User: A tryptophan in a surface loop stands out at this site on a Rieske domain-containing protein from Pseudomonadota. How does a nanobody meet it?

Target: MSDWTPIGNRDQVAPEWPLAATVGTLAIGVYEVDGALHAIEDICPHAQARLSEGFIEGCEVECPLHNAVFDVTSGKHLRGEPCRDVKTFAVRVVDGRVEVQAPG

Starting nanobody, numbered sequentially: QVQLQESGGGLVQAGGSLRLSCAASGYTFSTNPMGWYRQAPGKEREFVAAISSYGITNYADSVKGRFTISRDNAKNTVYLQMNSLKPEDTAVYYCAARVLGRNYVTYWGQGTQVTVSS

Predicted starting complex, target first:
């Protein structure tokens, strides 16, 4: 629970282009909303698609394959194709590096 | 080995157009997202546009409606069509590949200079 995994540089993350990573067996996407970073599962629960490759609008991401929409700050399913919420993860920036804390 | 080579930069008058290309090799282009960043002298590198492996595009607000990103998977090439250019668009433009493997790695091209004169 205390282990932080570096996944990239802060300058790689833009509001319009989230940063995907794999931590152990978990696919995780990191999003910027209003200058703050948020990390959620990157595999859409409905289909094997990467949410971080979907359409981004504000705090929302739409799955590229099935139109399920999630709030990246909370992981909540908002609308579109019915599916479960996605998990969230802790994220921080240390010396310009983005780090994520996955369960484990 | 991942290689990215940008081309198409140059000098253009304000209001003009340029088309940048980025030829990619050394990885599976069609299944990985591609993007463009730019960096003006003395400034941090900033996001311009990205295109997913599904063809979904996203743009920085400063370029929406003027720039179009596209990809040609048969040619392993990503493009940036830049219209209605402004002096503020002057920068070195970098192609970026986010290559998914065991670890996710971002690769950068060497950059191509775009200069927009007033």
């Amino acid at each position: 629970m205390s282990d932080w995994t570096p996944i990239g540089n802060r300058d790689q993350v833009a509001p319009e282009w989230p940063l995907a990573a794999t931590v152990g067996t978990l696919a995780i996407g990191v999003y910027e909303v209003d200058g703050a970073l948020h990390a959620i599962e990157d595999i859409c629960p409905h289909a094997q698609a990467r949410l971080s490759e979907g359409f981004i609008e504000g705090c929302e991401v739409e799955c590229p394959l099935h139109n399920a929409v999630f709030d990246v700050t909370s992981g909540k399913h908002l609308r579109g194709e019915p599916c479960r919420d996605v998990k969230t993860f802790a994220v921080r920036v240390v010396d310009g590096r983005v780090e994520v804390q996955a369960p484990g | 080995q991942v290689q990215l080579q940008e081309s198409g930069g140059g000098l253009v008058q304000a209001g003009g157009s340029l088309r940048l290309s980025c030829a990619a090799s050394g990885y599976t282009f069609s299944t990985n997202p591609m993007g463009w960043y730019r960096q003006a002298p003395g400034k941090e590198r900033e996001f311009v546009a990205a295109i997913s492996s599904y063809g979904i595009t996203n743009y920085a607000d400063s370029v929406k409606g003027r720039f179009t990103i596209s990809r040609d998977n048969a040619k392993n090439t990503v493009y940036l069509q830049m219209n209605s250019l402004k002096p503020e668009d002057t920068a070195v433009y970098y192609c970026a590949a986010r290559v998914l493997g065991r670890n996710y790695v971002t690769y950068w091209g060497q950059g191509t200079q775009v200069t927009v004169s007033s």

Advisor: The target's Trp17 lies against the binder's Pro33, Tyr37, Phe47, Ala50, Ala96 and Arg98. Nearby, CDR2 covers the target's Glu53, and CDR3 reaches its Gln12, Ala20 and Arg50. Every structure here is modeled, and every verdict on binding is a prediction, not a measurement.

User: Should I prioritize Y104V in CDR3?

Advisor: No particular reason; predicted binding is about unchanged. The binder's Tyr104 touches the target's Ala20, while valine finds no lasting partner, so that contact seems dispensable. The starting design remains the baseline.

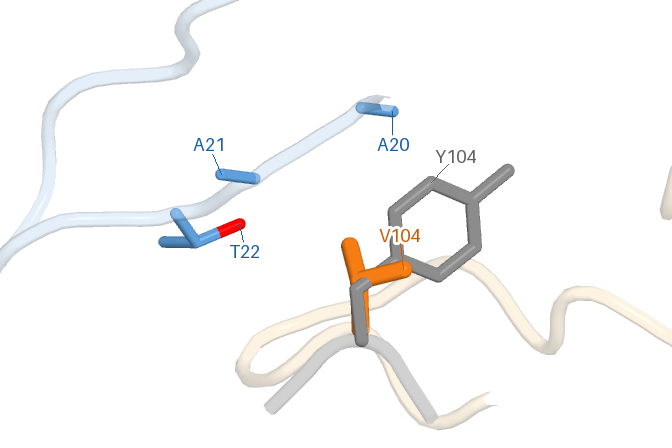
Y104V near the target's Ala20, Ala21 and Thr22, with the old side chain gray, the new one orange and target residues blue. Here and below, any dashes link polar atoms that lie close in one sampled model; a bond that most other predictions lack is treated as absent in the text.

User: Is the L100Y variant, also in CDR3, a weaker or stronger partner?

Advisor: Stronger, the model suggests. Leucine meets only the target's Arg50. Tyrosine keeps that contact, reaches Ala20 and hydrogen-bonds to Glu53, so a ring with a polar tip probably suits this mixed surface. The binder's Tyr104 also gains contact with the target's Pro6 and Ile7. L100Y joins the baseline.

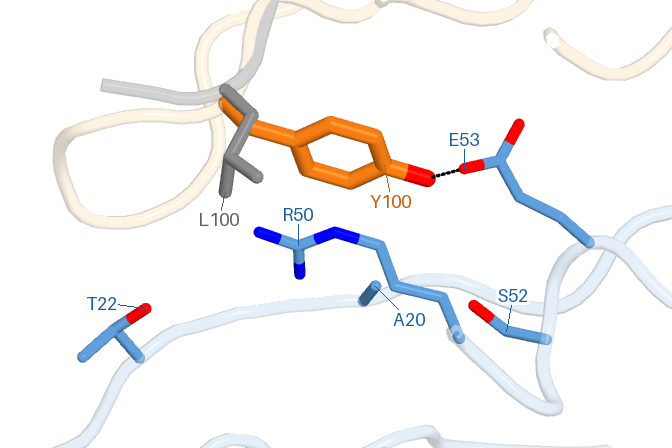
L100Y with the target's Ala20, Arg50 and Glu53.

User: Any binding penalty from R98T in CDR3?

Advisor: Yes, a large predicted one. Arginine lies along the target's Trp17 and Leu19 and hydrogen-bonds to the backbone of Gln12 and Pro18. Threonine is presumably too short to do that, though this design yields no reliable binding arrangement to inspect. Arg98 stays.

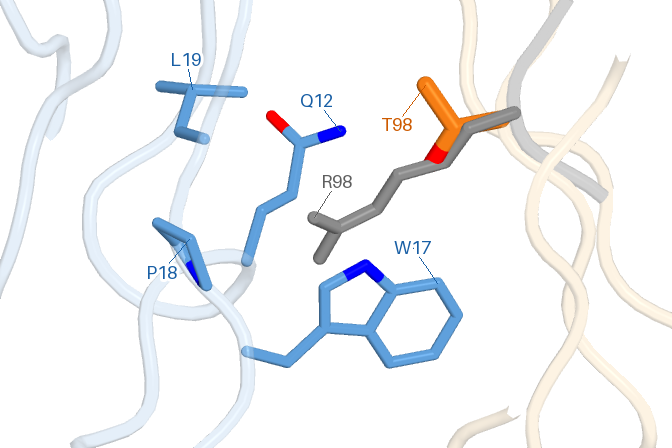
R98T with the target's Gln12, Trp17, Pro18 and Leu19.

User: Should I prioritize N58G in CDR2?

Advisor: Yes; predicted binding rises. Asparagine rests against the target's Glu16, which glycine only grazes. Glu16 now forms a hydrogen bond with the backbone of the binder's Tyr59 and a salt bridge with its Lys64, perhaps because there is more room. The binder's Tyr37 switches its backbone hydrogen bond from the target's Gln12 to Asp11. N58G enters the baseline.

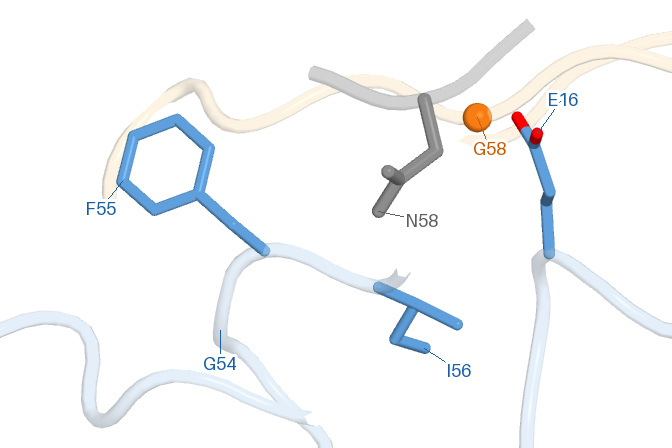
N58G with the target's Glu16, Gly54 and Phe55.

User: Is Y104W+T106V in CDR3 weaker or stronger?

Advisor: Weaker, by prediction. Tryptophan spreads over the target's Pro6 through Asn9 and Arg97 but loses the backbone hydrogen bond to Ile7 that Tyr104 makes in this baseline. Valine touches the target's Gln12 without threonine's hydrogen bond, and the binder's Tyr37 releases Asp11. Lost polar contacts may outweigh the broader coverage, though neither mutation can be blamed alone. Both are dropped.

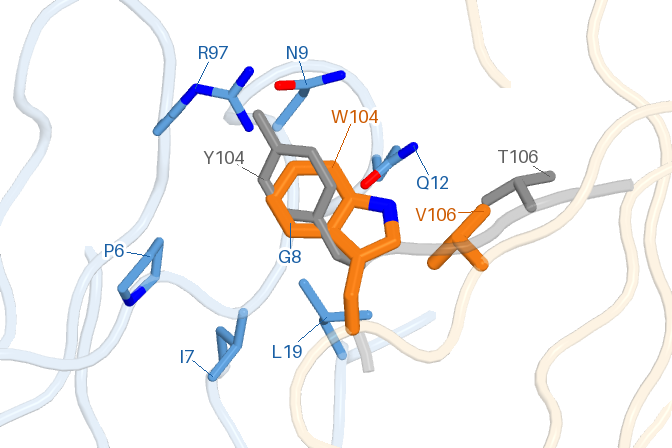
Y104W+T106V with the target's Ile7, Gly8, Gln12 and Arg97.

User: Any penalty from N103T in CDR3?

Advisor: None predicted, and no bonus either. Both small polar side chains hydrogen-bond to the backbone of the target's Thr22, and threonine merely trades contact with Ala21 for Ile7. The baseline keeps Asn103.

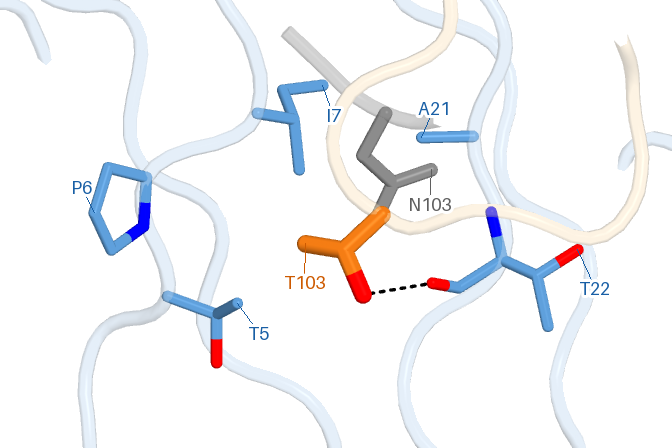
N103T with the target's Ile7, Ala21 and Thr22.

User: Should I prioritize Y59V+Y104G, in CDR2 and CDR3?

Advisor: Yes; computed binding improves. Gly104 keeps the backbone hydrogen bond to the target's Ile7 without a ring. Val59 loses the bond to the target's Glu16, which also gives up its salt bridge and sits near the binder's like-charged Asp61. The binder's Tyr37 returns to Gln12, and its Phe47 regains Glu16. These contacts don't clearly explain the gain, and the credit can't be divided. Both mutations join the baseline.

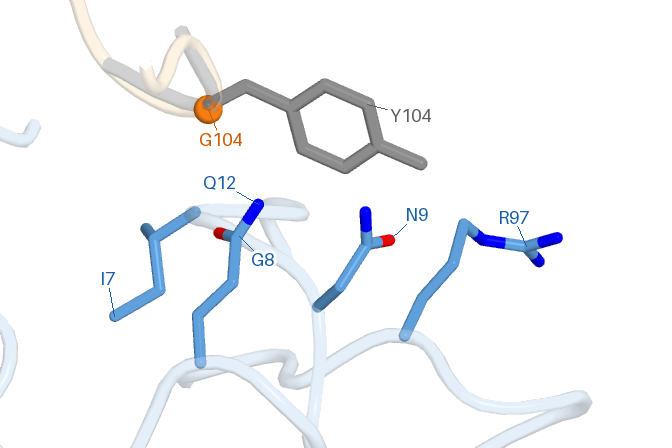
Y104G with the target's Ile7, Gly8 and Gln12.

User: Is G58L a weaker or stronger partner?

Advisor: Much weaker, it appears from the model. Leucine touches the target's Glu16 and Ile56, where glycine leaves space. Since glycine also outperforms asparagine, this spot probably has little room for a side chain. Gly58 stays.

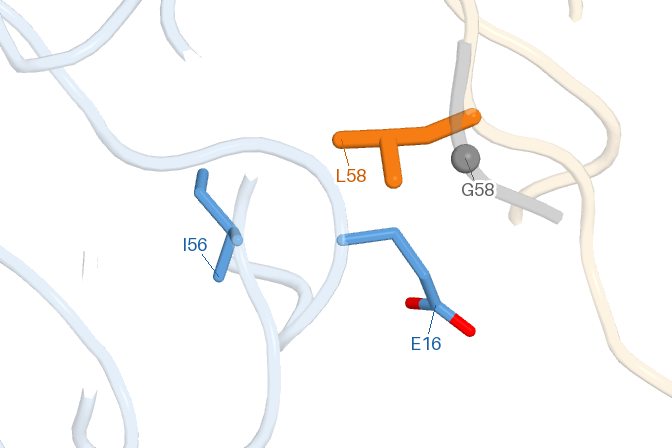
G58L with the target's Glu16 and Ile56.

User: Any penalty from S53G+Y100L, in CDR2 and CDR3?

Advisor: Yes, a penalty is predicted. Gly53 keeps its backbone bond to the target's Glu53 but lacks serine's hydroxyl bond. Leu100 retains only Arg50, giving up Ala20 and Glu53. The earlier leucine-to-tyrosine comparison implicates position 100, while serine's share is unknown. Neither mutation is kept.

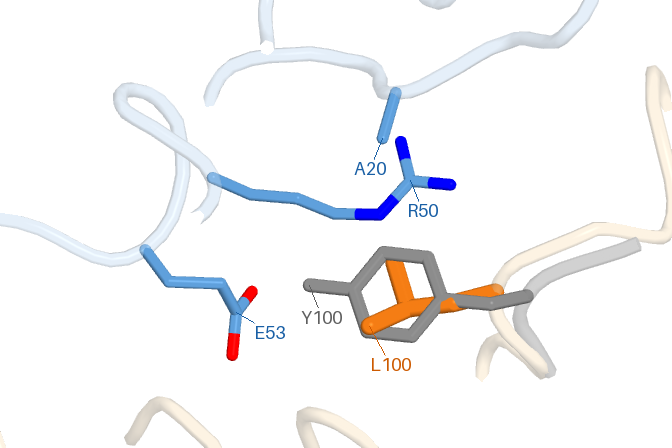
Y100L with the target's Ala20, Arg50 and Glu53.

User: Should I prioritize A50Y+I56T in CDR2?

Advisor: No; predicted binding falls sharply. Tyr50 still meets the target's Trp17, and the new side chains bond to the backbone of its Ser52 and Glu53. But Thr56 loses isoleucine's contacts with the target's Phe55 and Pro64, and the binder's Tyr37 and Arg98 lose bonds to Gln12 and Pro18, respectively. Crowding near Trp17, lost nonpolar contact or both could be responsible. The baseline stands.

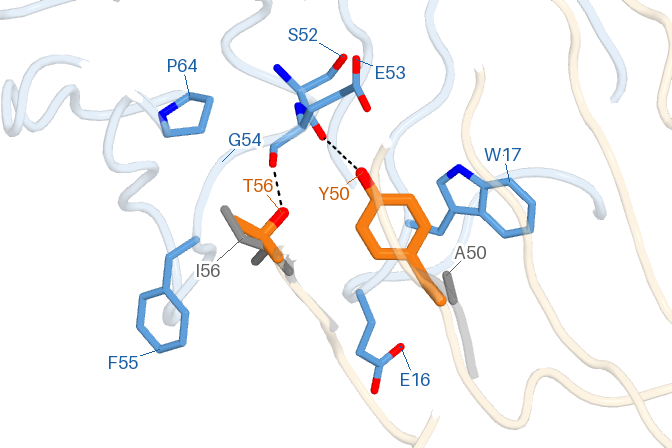
A50Y+I56T with the target's Trp17, Ser52, Glu53, Phe55 and Pro64.

User: Is R98V weaker or stronger?

Advisor: Far weaker in the model. Valine touches the target's Trp17 but loses Leu19 and arginine's backbone hydrogen bonds. The binder shifts, its Tyr100 and Asn103 leaving the target's Ala20 and Ala21. Together with the threonine result, this suggests arginine's reach and polar tip anchor CDR3. It stays.

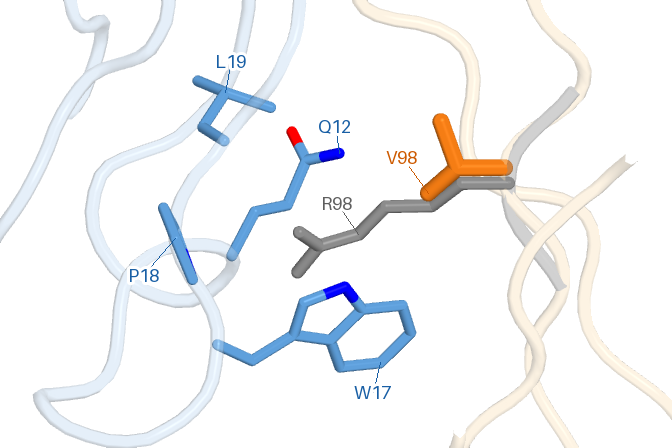
R98V with the target's Gln12, Trp17, Pro18 and Leu19.

User: Any penalty from N103R?

Advisor: Yes, a heavy one is expected. Arginine lies against the target's Thr5 and Ile7, leaving Ala21 and losing the bond to Thr22's backbone. Asparagine and threonine both make that bond, so a short polar side chain seems to fit best. Asn103 stays.

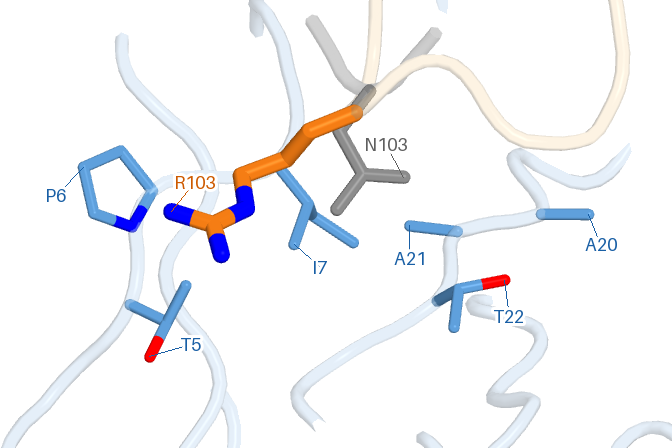
N103R with the target's Thr5, Ile7, Ala21 and Thr22.

User: Should I prioritize I56G?

Advisor: No; computed binding falls. Isoleucine covers the target's Gly54, Phe55 and Pro64, whereas glycine just brushes Phe55. The binder's Arg98 also loses contact with Leu19. This nonpolar patch likely needs a hydrophobic partner, and Ile56 is retained.

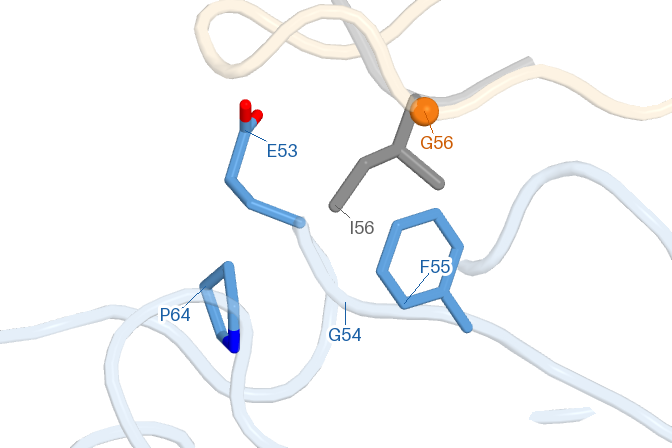
I56G with the target's Gly54, Phe55 and Pro64.

User: Is Y100G weaker or stronger?

Advisor: Much weaker, the prediction says. Glycine loses all of tyrosine's contacts with the target's Ala20, Arg50 and Glu53. A new bond from the backbone of the binder's Thr31 to Arg50 evidently doesn't compensate. Tyr100 stays.

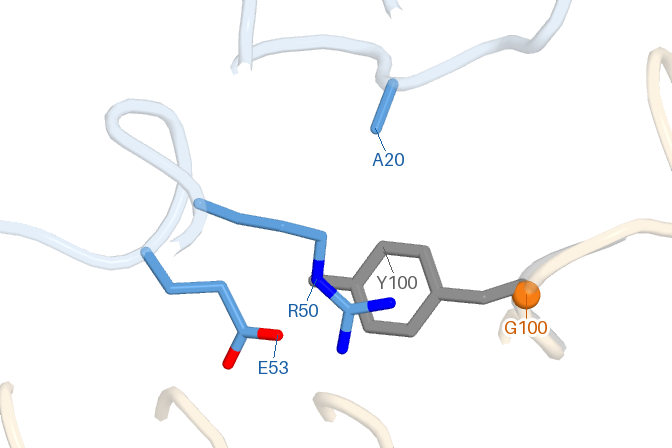
Y100G with the target's Ala20, Arg50 and Glu53.

User: Any penalty from V59M?

Advisor: None in the model, and no bonus either. Both residues only skim the target's Glu16, so the side chain probably matters little here. The baseline keeps Val59.

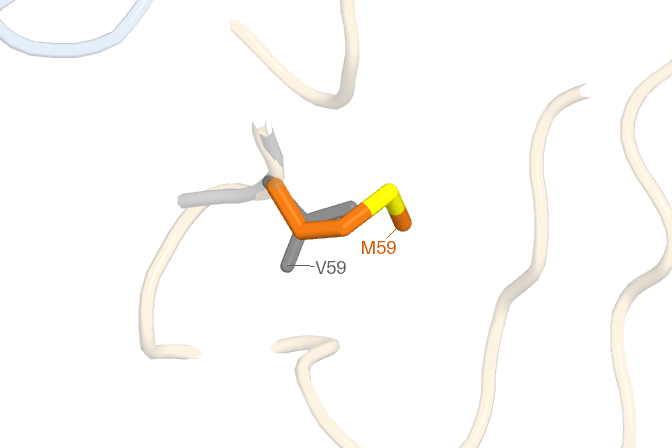
V59M, with no target residue close enough to be drawn.

User: Should I prioritize P33A+S53K, in CDR1 and CDR2?

Advisor: No; predicted binding drops steeply. Ala33 still touches the target's Trp17, but Lys53 loses serine's hydrogen bonds to the target's Glu53 and forms no salt bridge despite its opposite charge. The binder shifts, and its Tyr100 loses Ala20 and its bond to Glu53. Lysine may be too long, or proline may help shape CDR1; this design can't separate the two. Neither is kept.

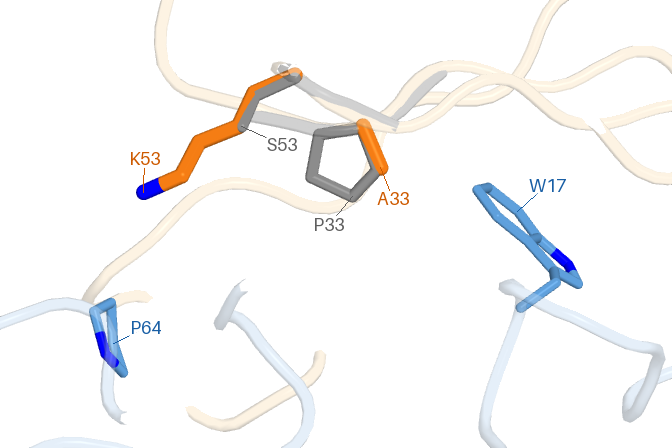
P33A+S53K with the target's Trp17 and Pro64, the old binder laid onto the new pose.

User: Which design comes out best overall?

Advisor: The one carrying N58G+Y59V+L100Y+Y104G. It is predicted to bind far better than the start, with a confidently modeled interface.

Final nanobody: QVQLQESGGGLVQAGGSLRLSCAASGYTFSTNPMGWYRQAPGKEREFVAAISSYGITGVADSVKGRFTISRDNAKNTVYLQMNSLKPEDTAVYYCAARVYGRNGVTYWGQGTQVTVSS

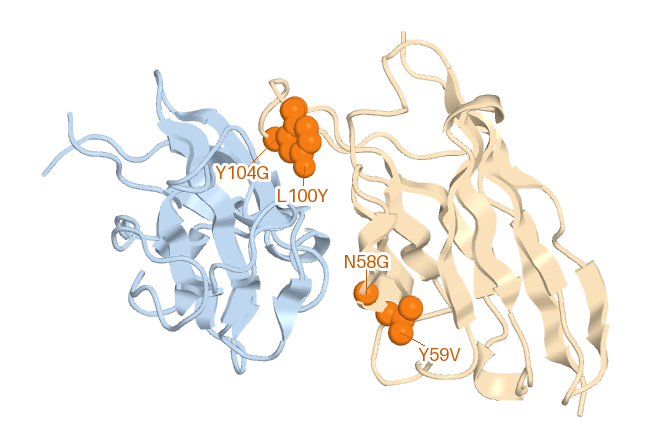
The final complex, with the target pale blue, the binder pale orange and side chains that differ from the start as orange spheres.

User: What does this target want from a binder?

Advisor: The predictions favor enclosing the target's Trp17, with the binder's Arg98 alongside it, bonding to the backbone of Gln12 and Pro18. They favor tyrosine at binder position 100 to span the target's Ala20, Arg50 and Glu53, and a hydrophobic residue at 56 against Phe55 and Pro64. Position 103 does best short and polar, reaching the target's Thr22, and 58 does best as glycine. Position 104 can manage with its backbone alone, and 59 accepts valine or methionine.

They disfavor short side chains at 98, bulk at 58, arginine at 103, and glycine at 56 or 100. The binder's Pro33, Ala50, Ser53 and Thr106 change only in paired mutations, all with predicted losses, so keeping them is the cautious choice. Extra contacts don't assure better predicted binding, especially when they displace existing hydrogen bonds.